Researcher: The target is the C-terminal domain-containing protein of the fumarate reductase/succinate dehydrogenase flavoprotein-like family from Thermodesulfobacteriota: MNLKQVKAEKHRIYAPVKRSQGVEWKELECGIAKVMQDYCGDTKTEELMKIGLQYLAEIKTGEADTLYARNPHELMRALEALDILTCAEMVIHACRARKAGNRWLFFERLDYPEDDPPAWRKWITVKQIGDRVVTGDLALDFYGSLPDNYAAHNK

The starting design is a 69-residue minibinder: HLSRRARRLLRALSRLLRLMFRGSGRKGKSRAFPVVFQDDDGNTYVFVRFSNDDDDRSIAFVFYFDKDS

This is the structural model for those sequences.
């Protein structure tokens, strides 16, 4: 039994609760969701998605740094909202990297209106490296059925 | 066994990706099977392939989070 570890963890968990006001987790999640709906919805353009990235960056520097939590539950929600913010940026980069639509999957690129041509039937890779997101691609058969089996067995 | 951070990232990504599909009850059926892999260095890979039962075509993304990001 390690009471010392419990005390240290309690201090780390409650650090954000020292703020008495700021952005609540609900407000942060709602703001992110609105950006995604408005700028990375079913119908997409490069221009709209770049604006979406700008708004997410503003949320990161302006609102996320002022998150506050009144209790451990709100702290957990706040941490999840920060993870959602990170994932939203990566999703927009993924969508931007795919320069073709697929009408059956409700993915429309008005700036690249071709419907799922063979050249775009590939893995779009999205990597977070430091502050930046880097995209690339791999052939669909690069992983074959291995990604599913590989991931299951390496857990 | 996924780390706590990897589980959080998977949950967050899954929540966002569900917004793109809006559920299976819409016109046309879309399926996504996110598969998570964590390598020995602690980097997390989330493979997501969206597909439609009525069509062979798919959209495939791999999201990579290094152990420190």

How does it sit?

Modeller: All structures and binding outcomes here are computed, not measured. The binder's helix lies against target I84, C87 and V91, with arginines reaching target E29, E80 and D83. Its third strand pairs with the target strand at I124, V126 and Q128, laying F61, F63 and F65 against a target helix.

Researcher: Take K27F+V36E. Loop residue K27 grazes target F106, and V36, in the first strand, has no steady contact. What's the predicted effect on binding?

Modeller: Strongly negative. Neither new residue holds the target, and the binder shifts. A charge replacing valine may disturb its sheet, though the contacts don't settle the cause.

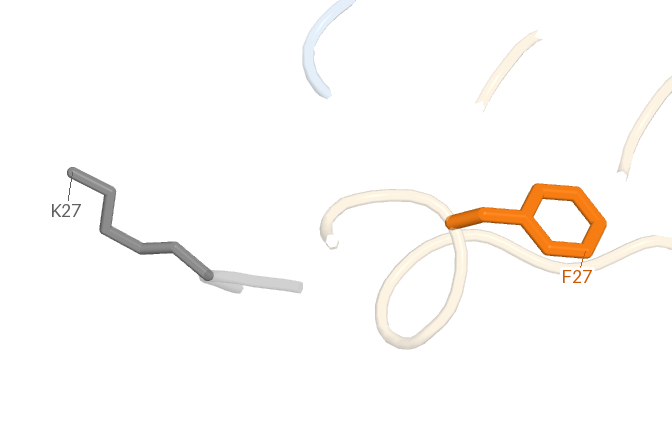
K27F, with the old binder overlaid on the new pose and no target residue near enough to draw; close-ups show old side chains gray, new ones orange and target residues blue. These views use one predicted model apiece and draw its polar contacts as dashes; the text follows the consensus of the predictions, so the two can differ.

Researcher: R8 forms a salt bridge with target D83, and F65 rests on target C87 and M90. With R8V+F65H, is predicted binding tightened or loosened?

Modeller: Much loosened. The bridge disappears, and H65 moves to target K127 in a shifted pose. Losing both a charge pair and a hydrophobic contact probably accounts for it.

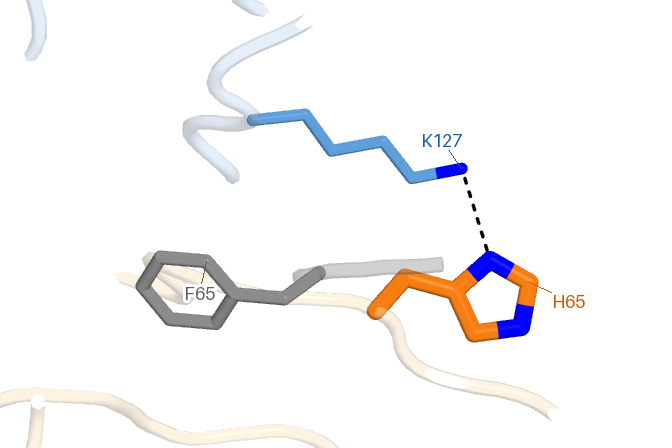
F65H beside target K127, with the old binder overlaid.

Researcher: Rate R57G+V62L+D66S. Loop residue R57 pairs with target D115, V62 lies against target W123 and T125, and D66 brushes target Q128.

Modeller: Most likely very harmful to modelled binding. L62 keeps the strand pairing and S66 hydrogen-bonds to target Q128, but G57 loses its contacts and the pose moves. No single substitution can be blamed.

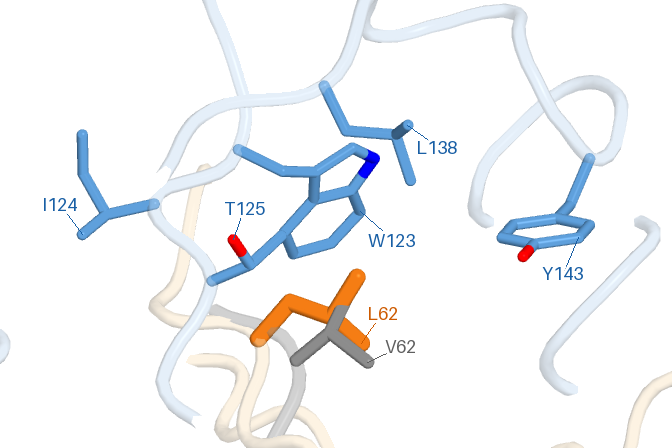
V62L among target W123, I124, T125 and Y143.

Researcher: Is L2E+L16W+F47I+V62W expected to keep, gain or lose binding? L2 is free, L16 sits on target I84, C87 and A88, F47 on target W123 and P147, and V62 on the target strand.

Modeller: Likely to lose a great deal. No reliable pose emerges. Two tryptophans could crowd the interface, but that is a guess.

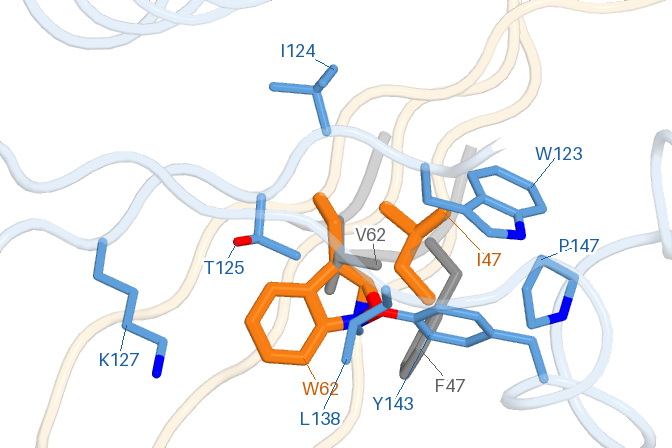
V62W and F47I near target W123, T125, Y143 and P147.

Researcher: What's the predicted effect of R8Q+S58N+A60P? R8 bridges to target D83, S58 skims target R98 and its neighbours, and A60's backbone bonds to target I124.

Modeller: Negative. The bridge goes and the binder shifts, putting N58 by target Y150 and P60 by target R98. Proline lacks a backbone NH, so it probably disrupts strand pairing.

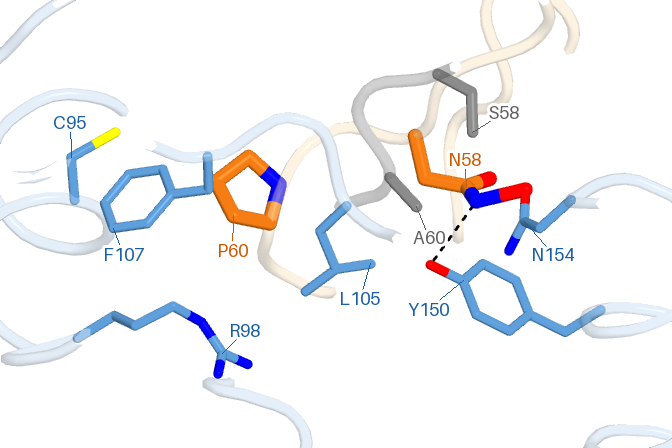
A60P and S58N near target R98, F107 and Y150, with the old binder overlaid.

Researcher: Does F65Y+D66K tighten or loosen modelled binding? F65 covers target C87 and M90, while D66 just reaches target Q128.

Modeller: It loosens it sharply. The pose shifts, Y65 only grazes target M90, and K66 holds nothing. Alongside the histidine mutant, this suggests the patch disfavors polar rings, though neither substitution comes alone.

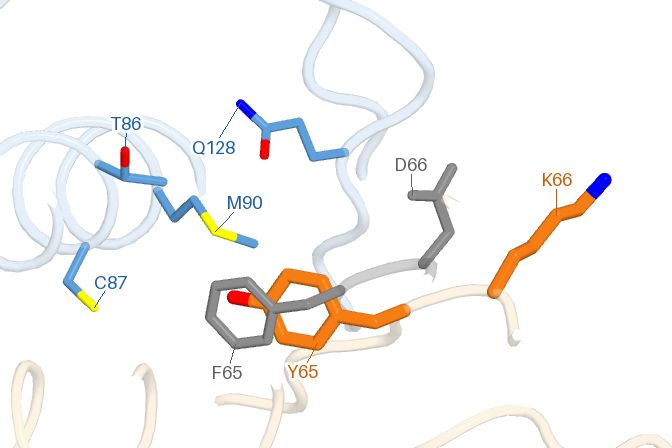
F65Y and D66K near target C87, M90 and Q128.

Researcher: Rate A12Y+V36E+F47I+F63V. A12 tucks against target D83 and I84, V36 has no partner, F47 meets target W123 and P147, and F63 contacts target M90, V91, A94 and V126.

Modeller: Very harmful, by prediction, with no dependable pose. Tyrosine may not fit alanine's space, and shrinking two phenylalanines could leave hydrophobic gaps.

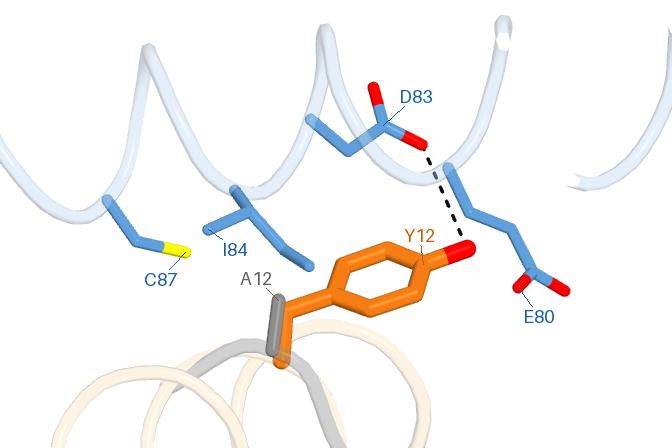
A12Y near target E80, D83, I84 and C87.

Researcher: In the helix, R8 and R11 pair with target D83 and E80, and L13 touches target C87. Should R8P+R11E+L13K keep, gain or lose binding?

Modeller: It is predicted to lose binding. Both bridges vanish, E11 faces the like-charged target E80, and K13 leaves target C87. Repulsion and a helix-straining proline plausibly contribute.

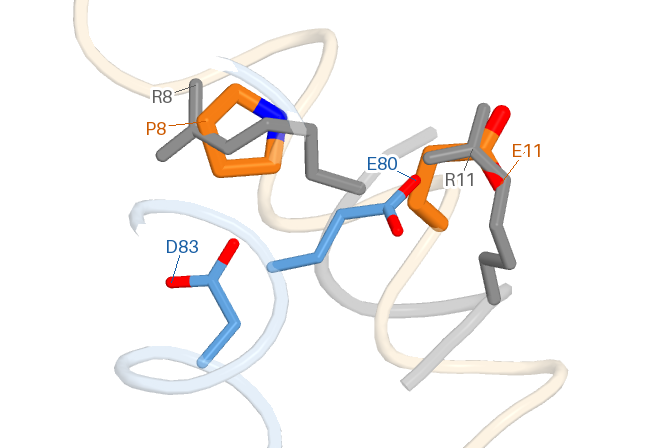
R8P and R11E opposite target E80 and D83.

Researcher: What's the expected effect of L2N+R57E+S69E? L2 is free, R57 bridges to target D115, and terminal S69 rests on target Q128.

Modeller: Strongly negative. E57 ends up against target Y150, N2 and E69 hold nothing, and Y64 loses its backbone bond to target Q128. Target D115 and D116 may repel the glutamate at 57.

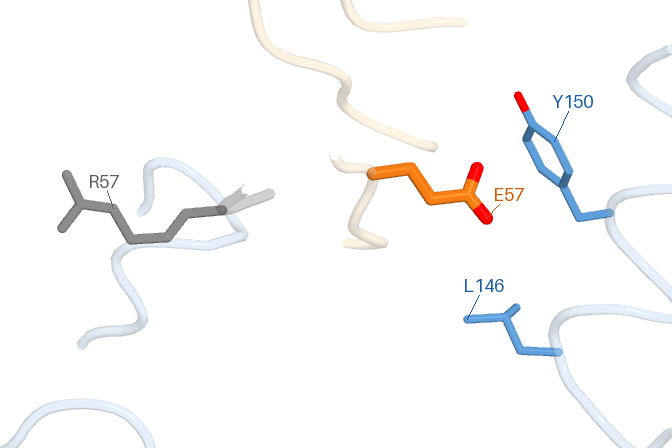
R57E near target L146 and Y150, with the old binder overlaid.

Researcher: With M20Q+R57N+A60Y+D66F, is modelled binding tighter or looser? M20 lies on target V91 and F107, R57 by target D115, A60 on target W123, and D66 near target Q128.

Modeller: Far looser. Q20 moves to target M36 and C40, and the other three make no lasting contact. Lost hydrophobic packing and the lost bond from position 60 to target I124 may both matter.

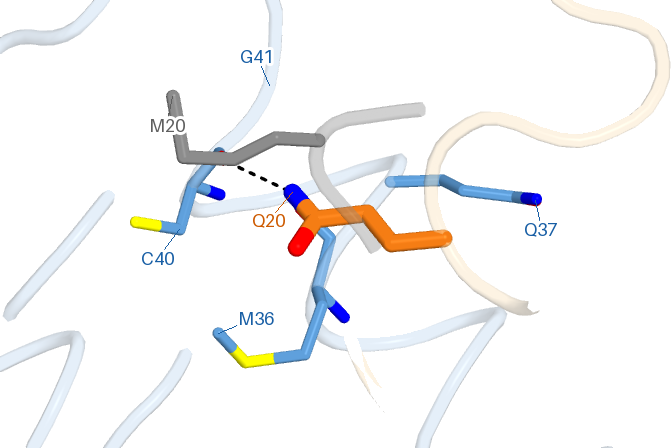
M20Q near target M36, Q37 and C40.

Researcher: Rate L10R+F50L+D56R. Helix residue L10 and loop residue D56 have no steady contacts, and F50, in the second strand, skims target L105.

Modeller: Most likely beneficial to predicted binding, so this becomes the current lead. R10 stays free, L50 still skims target L105, and R56 grazes target D116 and R121. Elsewhere, L19 gains target A33 and Q37, and M20 gains target C40. The benefit may be indirect, since the substituted residues explain little.

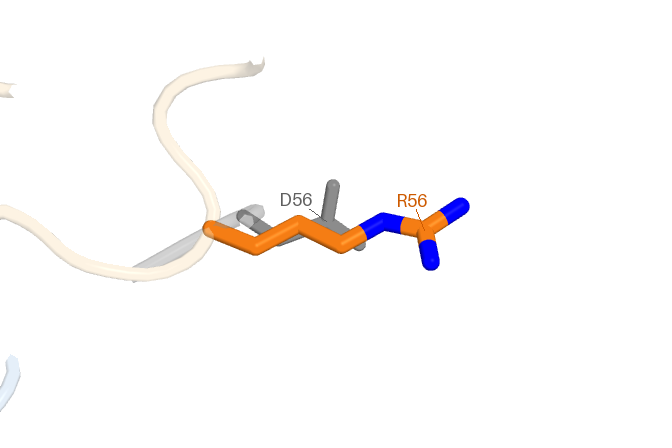
D56R, with no target residue near enough to draw.

Researcher: On that lead, would L13M+S30I keep, gain or lose binding? L13 touches target C87, and loop residue S30 is free.

Modeller: It is expected to gain, and both substitutions carry forward. M13 spans target C87 and V91, I30 settles on target L105 and F106, and K27 pairs with target D42. Extra hydrophobic coverage probably outweighs the contacts lost around positions 19 to 21.

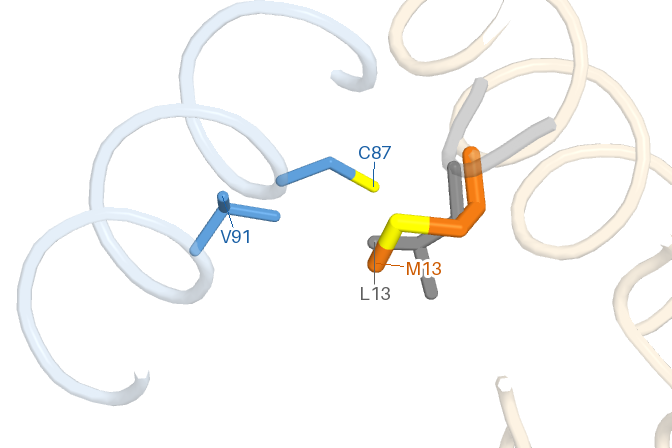
L13M against target C87 and V91.

Researcher: What's the predicted effect of S24A+V62L? S24 is a free loop residue, and V62 now touches target W123 and Y143.

Modeller: About neutral, so the current lead stands. A24 stays free, while L62 keeps the backbone bonds and rests on target T125, seemingly an even trade. Leucine here is evidently tolerable.

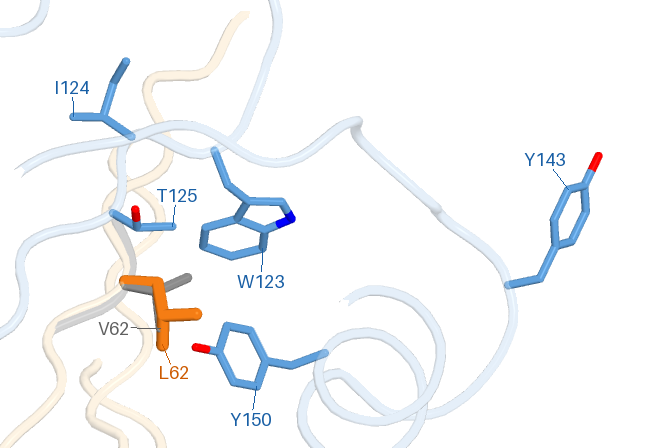
V62L among target W123, T125, Y143 and Y150.

Researcher: Does G23A+V35A+R57G tighten or loosen modelled binding? G23 and V35 have no steady contacts, and R57 now leans on target W104.

Modeller: Seemingly neither, so the current lead stays. A23 reaches target Q37, A35 remains free, and G57 hardly engages. R56 takes over target W104 and may compensate, which the starting design's D56 might not have done.

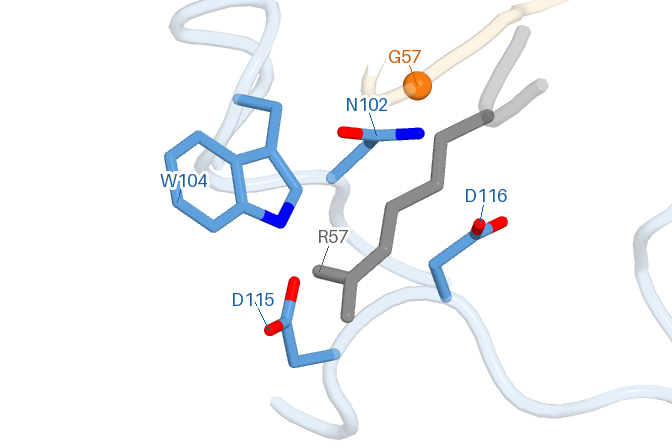
R57G near target N102, W104, D115 and D116.

Researcher: Rate L19R+S58E+A60L+V62L. L19 brushes target A33, S58 skims target R98, A60 touches target W123, and V62 touches target W123 and Y143.

Modeller: Beneficial, by prediction, making this the current lead. R19 rests on target A33, and E58 stays marginal. L60 covers target K122 and W123, and L62 covers target T125 and Y150, with backbone pairing intact. Fuller packing probably helps, but V62L was neutral with S24A, and no substitution is isolated.

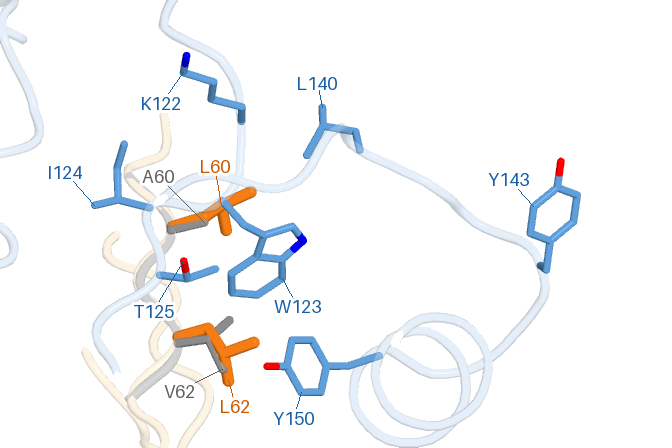
V62L and A60L near target K122, W123, T125 and Y150.

Researcher: Is Y45P+V48L+Y64H expected to keep, gain or lose binding? In the second strand, Y45 lies on target Y150 and V48 grazes target W123. Y64 rests on target K127.

Modeller: Likely to lose binding. L48 and H64 keep their predecessors' contacts, but P45 leaves target Y150, and D66 and S69 release target Q128. Proline may distort the sheet as well as removing an aromatic contact.

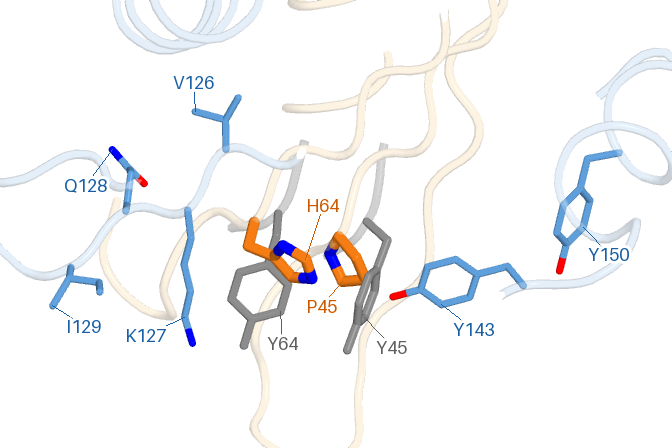
Y64H and Y45P near target K127, Q128, Y143 and Y150.

Researcher: Which design is best overall?

Modeller: The one combining L10R+F50L+D56R, L13M+S30I and L19R+S58E+A60L+V62L. It is predicted to bind far better than the start, with a confidently modelled interface: HLSRRARRLRRAMSRLLRRMFRGSGRKGKIRAFPVVFQDDDGNTYVFVRLSNDDDRREILFLFYFDKDS

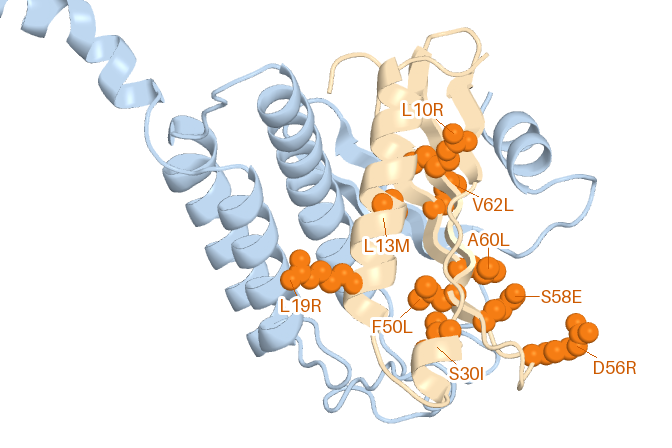
The final complex, with the target pale blue, the binder pale orange and side chains that differ from the start as orange spheres.

Researcher: What does this target want from a binder?

Modeller: The predictions favor an intact strand at binder positions 60 to 66, paired with target I124, V126 and Q128. Leucines suit 60 and 62, while phenylalanines at 61, 63 and 65 cover the surface around target M90, V91 and A94. In the helix, they favor a small residue at 12 and hydrophobic ones at 13, 16 and 20, with arginines at 8, 11 and 15 facing target D83, E80 and E29. Isoleucines at 30 and 59 suit the target's L105 to F107 loop, and aromatics at 45 and 47 suit target Y150, P147 and W123.

They argue against prolines in the helix or strands, acids facing target acids, polar replacements on hydrophobic patches, and large aromatics at 12, 16, 60 or 62. Since the substitutions all come in groups, these preferences remain inferences.